Interviewer: What is the target, and where does the binder sit?

Designer: It is a bacterial YjbQ family protein. The binder, a nanobody, is modelled against a helix and the strands and loops beside it. All structures and binding effects here are computed, not measured, and may be mistaken.

Interviewer: The target sequence is: MTRQVEFRLRAYPQGFHLVTDEILNKLPELPEFGLLHLFIKHTSAALTINENADPTVRTDFTAFFNRNYPMEPYFKHDLEGNDDMPAHIKSSVIGTSIIIPITNKRLNLGTWQGIYLCEFRHHGGERKIVATILE

The starting nanobody is: QVQLVESGGALVQPGGSLRLSCAASGFTVSDASMSWYRQAPGKEREWVAAIDSEDDETSYEDSVKGRFTISRDDARNTVYLQMNSLKPEDTAVYYCARQVVSDGRNDLYWGQGTQVTVSS

In silico complex, binder last:
Amino acid sequence: MTRQVEFRLRAYPQGFHLVTDEILNKLPELPEFGLLHLFIKHTSAALTINENADPTVRTDFTAFFNRNYPMEPYFKHDLEGNDDMPAHIKSSVIGTSIIIPITNKRLNLGTWQGIYLCEFRHHGGERKIVATILE
Amino acid sequence: QVQLVESGGALVQPGGSLRLSCAASGFTVSDASMSWYRQAPGKEREWVAAIDSEDDETSYEDSVKGRFTISRDDARNTVYLQMNSLKPEDTAVYYCARQVVSDGRNDLYWGQGTQVTVSS
């Protein structure tokens, strides 16, 4: 059985944000066993799984991506602000979908794993997610 | 004590409309993600619609999109399901559910259900 819902994540400032519980609140009941696929419907944001405990990990992710993926003089896509083309690049570097196993009606994440929204725009707004549950 | 009491189920003709109510006590509906499920005889419960606790975003199963509307009235601590253009395949017991998220789980707490029958 396959179940699919679409929803928005609230607007976040530019950076890396832990969104595990927000996503779970928008999902139907999880099956005993299966897969959760999440797809972000944007070219300037991304999804990944990383540490859920120490917020300095997310702070360092934000600083690293800002420092290493700046606007560059050779970019021809330059009419939508200095954060736009860097956001496109970062979105493709991290990726726009993740798959998480479901076991015992729970996301089968390691103790330290959470779901990150990677917001690369300063005013990106609410981000649209397609969640697909396969059992 | 947390309670969910569904009401408004009835026998209706195909094409008809019906509004289900879910009166909540023991918690505030605006603080919880709420959903409707349904169960036809001999089938598993299936998700129908949901409304999010923070931004009132609604979502619907494909077969009911455009026909059903979930809403909530914070003053009456009640969640509604407006059902239009009813079809025989909508015949089921409809359950209101409260979602509770913790530790990677999305647990559901059910009401007693209300019977909807669509038949000529």

Numbering runs sequentially along each chain, with no antibody scheme. What is the verdict on S33N: tighter, looser or the same?

Designer: Far looser, by prediction. Ser33, in the binder's CDR1 loop, hydrogen-bonds to the backbone of target Asn25. With asparagine, no reliable pose emerges, perhaps because the larger side chain fits poorly against the helix. The start remains the incumbent, our best design so far.

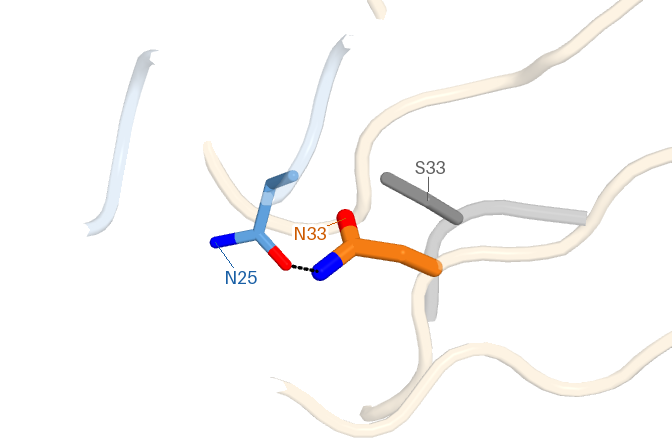
S33N beside target Asn25, with the old side chain gray, the new one orange and target residues blue. In every panel, a dashed line is a polar contact in that particular model; the text counts only contacts that most of the models share.

Interviewer: Hypothetically, would D52N make binding worse or better?

Designer: Better, as modelled, so it becomes the incumbent. Asp52 in CDR2 rests against target Lys26 and forms a salt bridge with it. Asparagine keeps the packing without the bridge, while binder Ser33 gains a hydrogen bond to target Asn25. This acidic loop has other partners for that lysine, so it may be able to spare a charge.

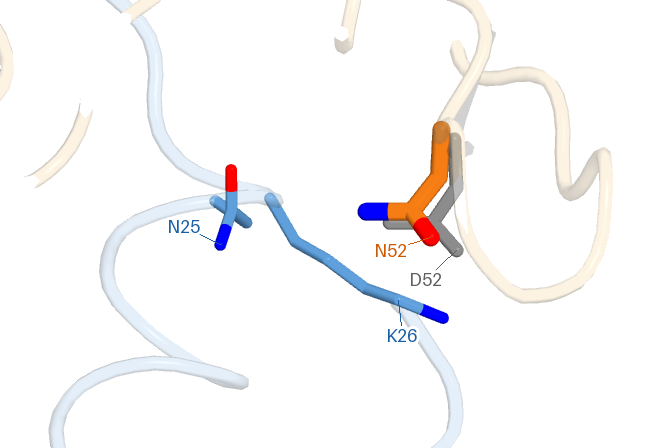
D52N with target Asn25 and Lys26.

Interviewer: Suppose D55N, V100D and L108T were present. Would this be a poorer binder?

Designer: Yes, a poorer one is predicted, and the incumbent stays. The pose changes. Binder residue 55 trades its salt bridge with target Lys26 for a glancing contact with Arg10, and binder residue 108 leaves target Glu29 to hydrogen-bond with Glu80. Binder residue 100 has no consistent contact before or after. No single mutation can be blamed.

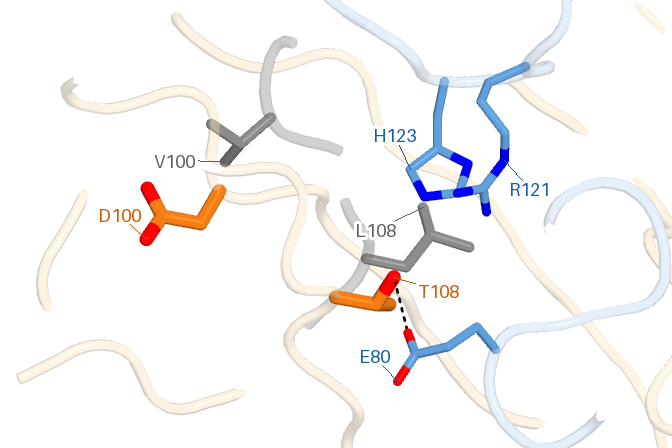
L108T and V100D near target Glu80, Arg121 and His123, with the old binder laid onto the new pose.

Interviewer: Your verdict on E57Q?

Designer: Tighter in the prediction, and it is carried forward with D52N. Glu57 in CDR2 lies against target Phe7 and Arg8, hydrogen-bonds to the Arg8 backbone, and forms salt bridges with Arg8 and Lys26. Glutamine loses the bridges but keeps the rest. Pulling a charge out of water is costly, and these bridges may not repay that cost.

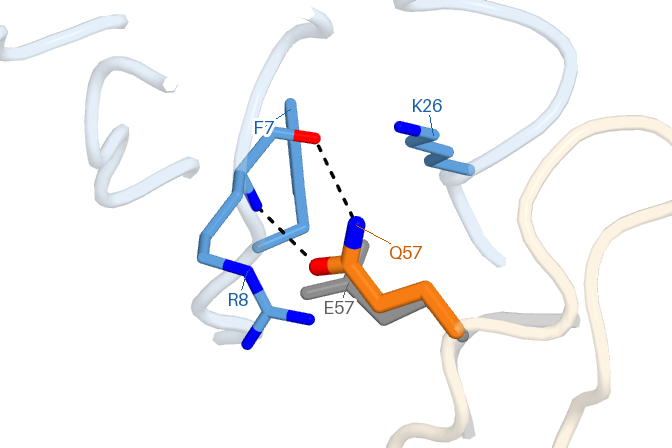
E57Q with target Phe7, Arg8 and Lys26.

Interviewer: Would S33N make this incumbent worse or better?

Designer: Worse, as computed, so serine stays. Here binder Ser33 only grazes target Asn25, whereas asparagine packs against it and hydrogen-bonds to it. Elsewhere, binder Glu44 comes near the like-charged target Glu135, while binder Asp55 is no longer close to target Glu126. These contacts don't readily explain the decline.

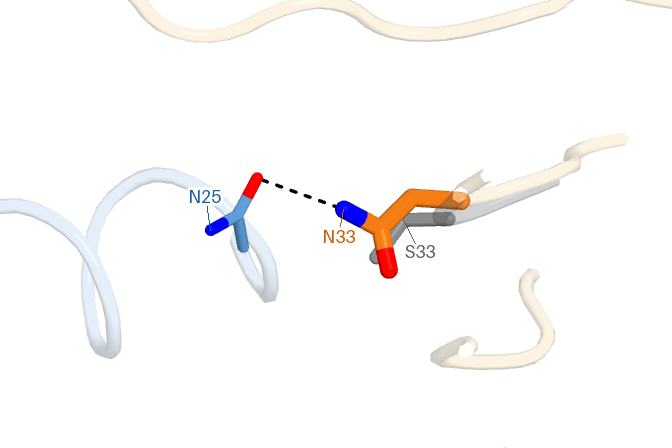
S33N next to target Asn25.

Interviewer: Suppose N52D, G104N and N106I came together. Would binding suffer?

Designer: No, it is predicted to improve, making this the new incumbent. Binder Asp52 regains its salt bridge with target Lys26. In CDR3, Asn104 keeps glycine's backbone-to-backbone hydrogen bond with target Leu107 and adds packing against it. Binder residue 106 gives up hydrogen bonds to the backbone of target Leu27 and Pro28, and as isoleucine nestles against Leu24, Leu27 and Leu30. A hydrophobic side chain among leucines is a plausible gain, but the credit belongs to the mutations as a group.

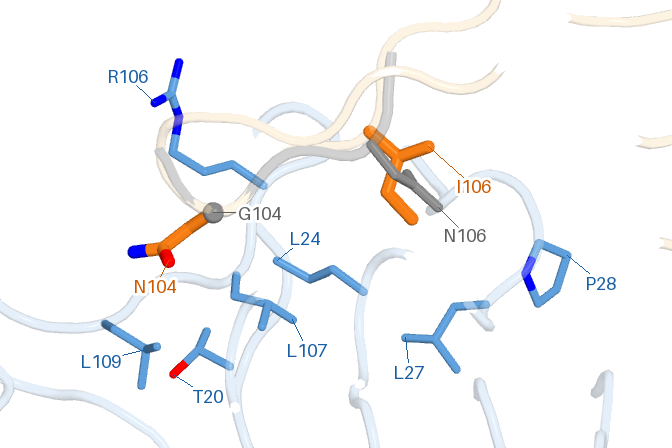
N106I and G104N with target residues including Leu24, Leu27, Pro28 and Leu107.

Interviewer: Tighter, looser or the same with Q57Y?

Designer: Much looser, by prediction, so binder Gln57 stays. Tyrosine still lies against target Phe7 and Arg8 and also reaches Glu6, but its hydrogen bond goes to the backbone of Glu6 instead of Arg8. The bulky ring may suit this strand less well than a slim, flexible amide.

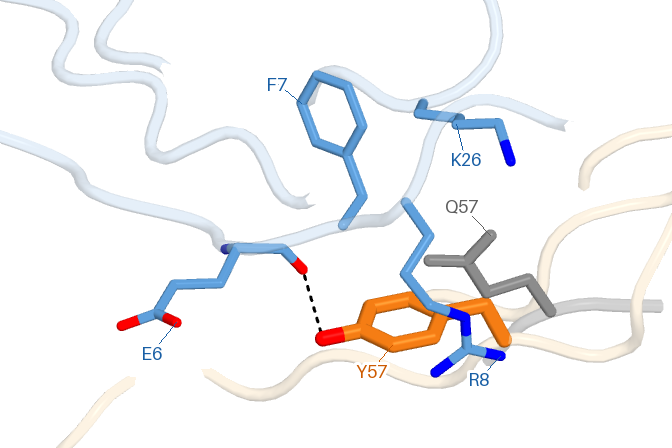
Q57Y with target Glu6, Phe7, Arg8 and Lys26.

Interviewer: Hypothetically, would D52K help or hurt?

Designer: It is expected to hurt badly, and is dropped. Lysine packs against target Asn25 and Lys26 and hydrogen-bonds to the Asn25 backbone, but the salt bridge is gone, and binder Gln57 loses its packing on target Phe7. Since neutral asparagine does well without that bridge, the likelier trouble is a long, positive side chain beside the target's own lysine.

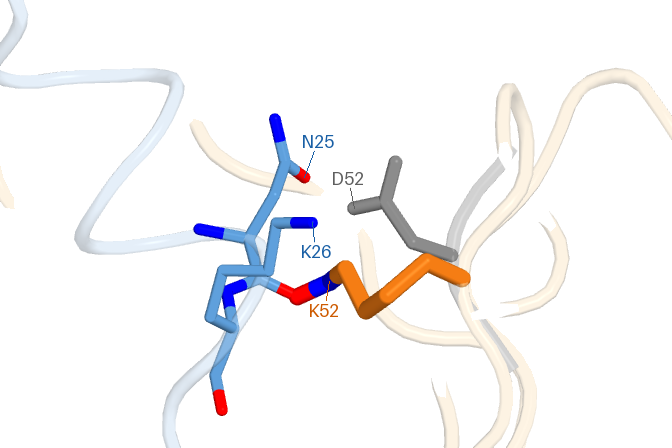
D52K with target Asn25 and Lys26.

Interviewer: Suppose the binder carried Q57E, D103S and I106N. Would it be poorer?

Designer: Yes, far poorer as modelled, so the incumbent holds. The variant cannot be placed with confidence, leaving only the old contacts to reason from. The mutations restore the less favored charge at binder position 57, remove the acid through which binder Asp103 pairs with target Arg106, and put a polar residue where binder Ile106 meets the target's leucines. Any of these could contribute.

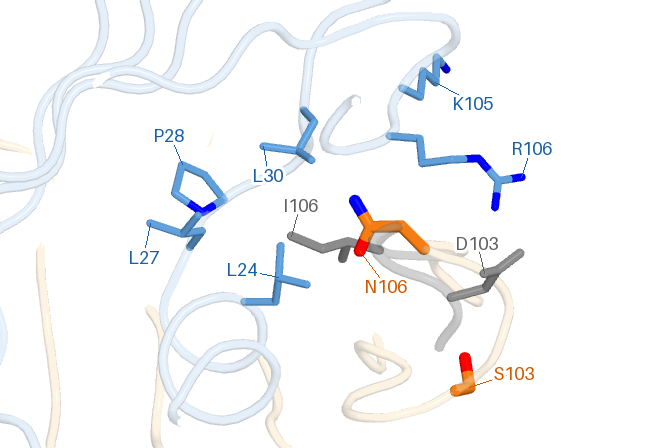
I106N and D103S laid onto the earlier design's pose, near target Leu24, Leu27, Leu30 and Arg106.

Interviewer: What is the verdict on the binder's N104W?

Designer: Far looser, in the prediction, and it is set aside. Binder Asn104 sits against target Leu107, their backbones hydrogen-bonded, but the tryptophan variant has no dependable pose. Glycine and asparagine both permit that close approach, and a large indole ring may obstruct it.

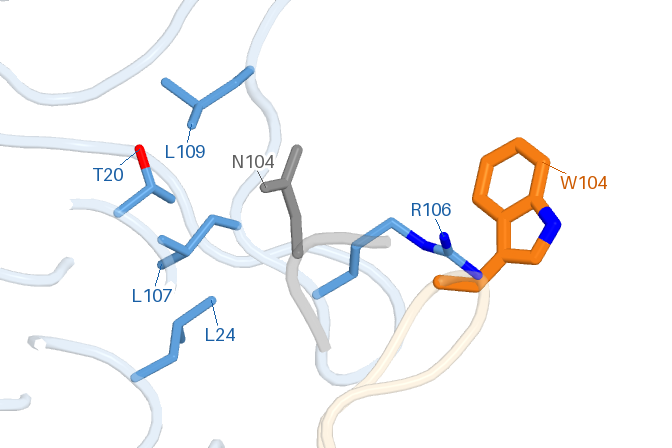
N104W laid onto the earlier design's pose, with target Thr20, Leu24, Arg106, Leu107 and Leu109.

Interviewer: Would Q57W make binding worse or better?

Designer: Worse, as computed, so glutamine remains. Tryptophan packs against target Glu6 and Phe7 and hydrogen-bonds to the Glu6 backbone, losing glutamine's contacts with Arg8. Both aromatic replacements give up the hydrogen bond to the Arg8 backbone, which suggests it is worth keeping.

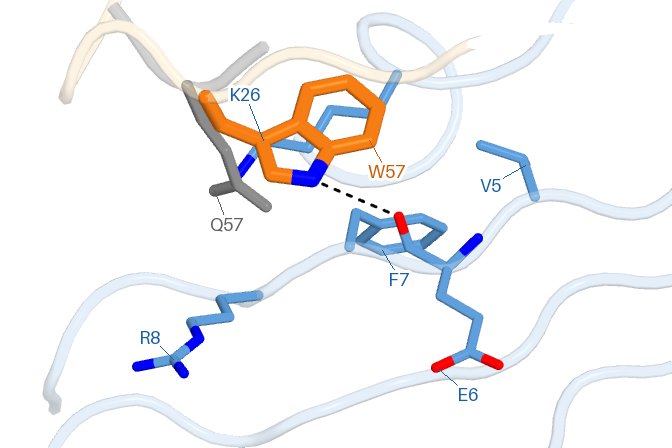
Q57W with target Val5, Glu6, Phe7, Arg8 and Lys26.

Interviewer: Suppose S33N, Q57E and N104L were present. A poorer binder?

Designer: Yes, a much poorer one is expected, and none is kept. No trustworthy pose shows what becomes of the contacts with target Asn25, Phe7, Arg8 and Leu107. Binder Asn33 and Glu57 are each disfavored in single comparisons, so this says little about leucine at binder position 104.

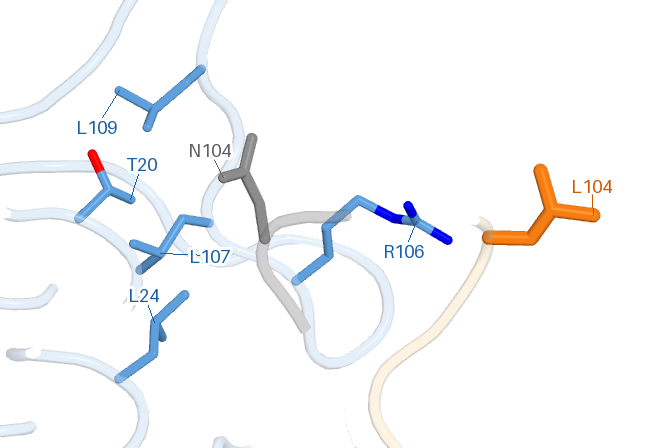
N104L laid onto the earlier design's pose, near target Thr20, Leu24, Leu107 and Leu109.

Interviewer: Give a verdict on D52W, V101K and I106Y together.

Designer: Far looser, by prediction, leaving the incumbent in place. Binder Asp52 pairs with target Lys26, binder Val101 lies against the target helix, and binder Ile106 meets the leucines. Every replacement is larger, so crowding is plausible, but the variant has no convincing pose to check that against.

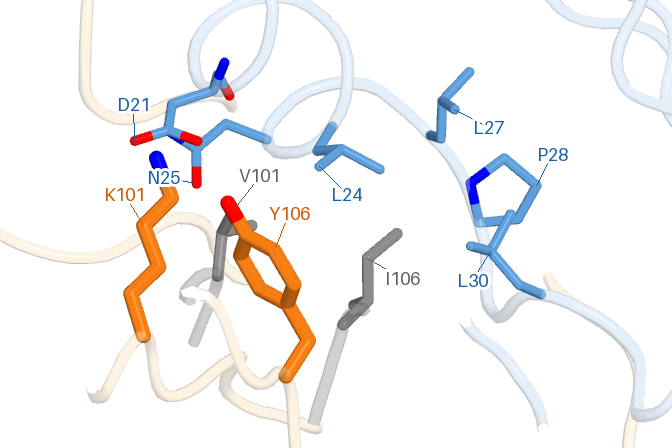
I106Y and V101K laid onto the earlier design's pose, near target Asp21, Leu24, Asn25, Leu27 and Leu30.

Interviewer: Hypothetically, would V101K alone be worse or better?

Designer: Much worse, as modelled, so valine stays. Val101 in CDR3 packs against target Asp21, Leu24 and Asn25. Lysine loses Leu24 and forms no salt bridge with Asp21. Binder Gln99 also loses its hydrogen bond to the backbone of target Leu27, and binder Ile106 its contact with target Leu30. Binder Asp55 no longer sits near target Glu126, but any relief from repulsion seems insufficient. Compact valine probably helps seat the surrounding loop.

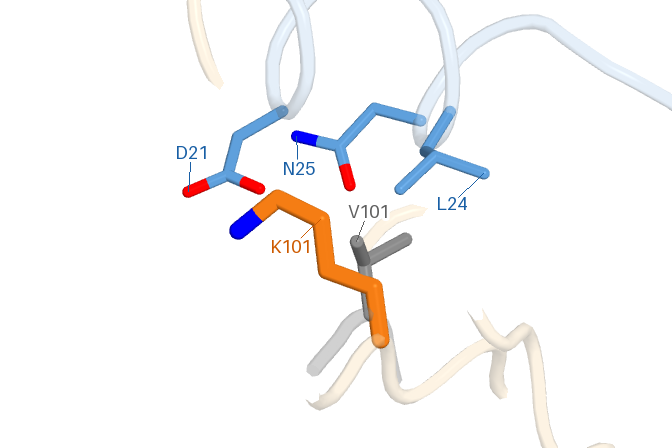
V101K with target Asp21, Leu24 and Asn25.

Interviewer: Suppose Q99Y were present. Would binding be poorer?

Designer: Yes, far poorer in the prediction, and the incumbent stands. Gln99 in CDR3 hydrogen-bonds to the backbone of target Leu24, Asn25 and Leu27, where the helix ends. With tyrosine, the binder's placement is uncertain. An amide suits the exposed backbone groups at a helix end, and a rigid ring probably cannot reproduce those bonds.

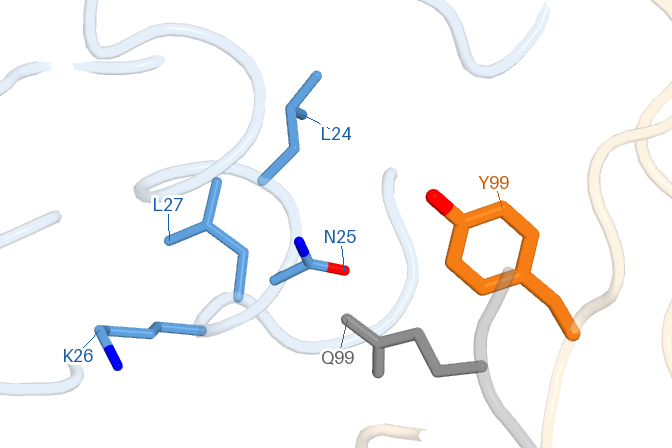
Q99Y laid onto the earlier design's pose, with target Leu24, Asn25, Lys26 and Leu27.

Interviewer: Would R105S make binding worse or better?

Designer: Neither: predicted binding is about the same, and the incumbent is retained. Binder Arg105 hydrogen-bonds to the backbone of target Asn104 and lies against target Arg106, a like charge. Serine keeps only the packing. The lost bond and the relieved repulsion may roughly cancel.

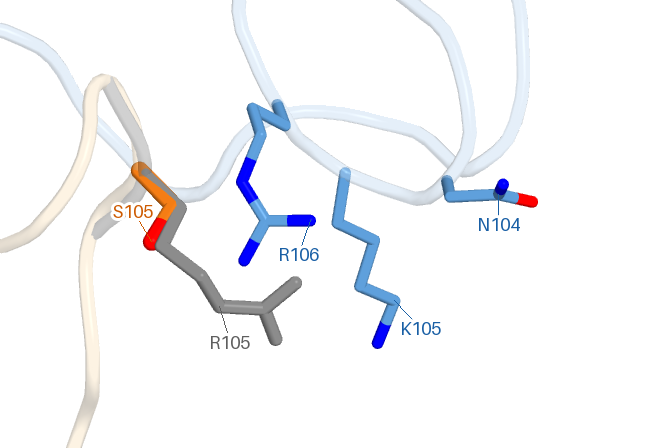
Binder R105S with target Asn104, Lys105 and Arg106.

Interviewer: Which design comes out best overall?

Designer: The one that differs from the start by E57Q, G104N and N106I, with aspartate back at position 52. It is predicted to bind far better than the start, with moderate confidence in the modelled interface.

Its sequence is: QVQLVESGGALVQPGGSLRLSCAASGFTVSDASMSWYRQAPGKEREWVAAIDSEDDQTSYEDSVKGRFTISRDDARNTVYLQMNSLKPEDTAVYYCARQVVSDNRIDLYWGQGTQVTVSS

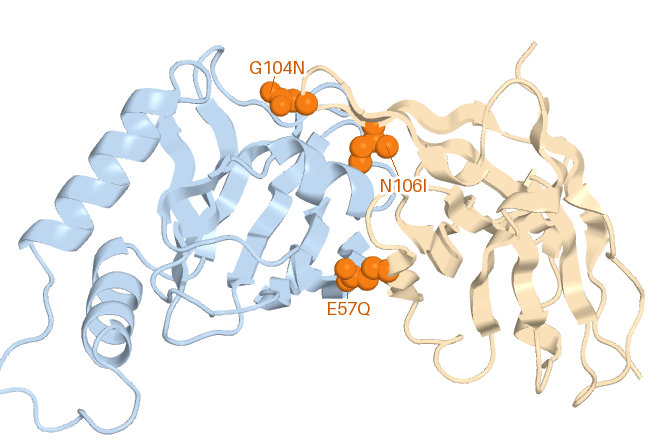
The whole final complex, target pale blue and binder pale orange, with side chains that differ from the start as orange spheres.

Interviewer: So what does this target want from a binder?

Designer: The predictions favor a CDR3 fitted closely to the helix and neighboring loops. On the binder, that means an amide at 99 for the target backbone and a compact hydrophobic residue at 101. Asn104 against target Leu107 and binder Ile106 among the leucines are favored too, though only as part of a group. Binder position 105 accepts serine as well as arginine.

In CDR2, they favor neutral glutamine at 57, bonded to the backbone of target Arg8, and asparagine or aspartate at binder position 52, with asparagine ahead in the direct comparison. Binder Asp103 pairs with target Arg106, binder Tyr37 and Leu108 meet target Glu29, and binder Trp47 covers target Val5 and Pro28, but no variant isolates their contributions.

On the binder, the predictions argue against aromatic rings at 57, 99 and 104, lysine at 52 or 101, and asparagine at 33. At this site, fit and backbone hydrogen bonds appear to matter more than extra bulk or extra salt bridges.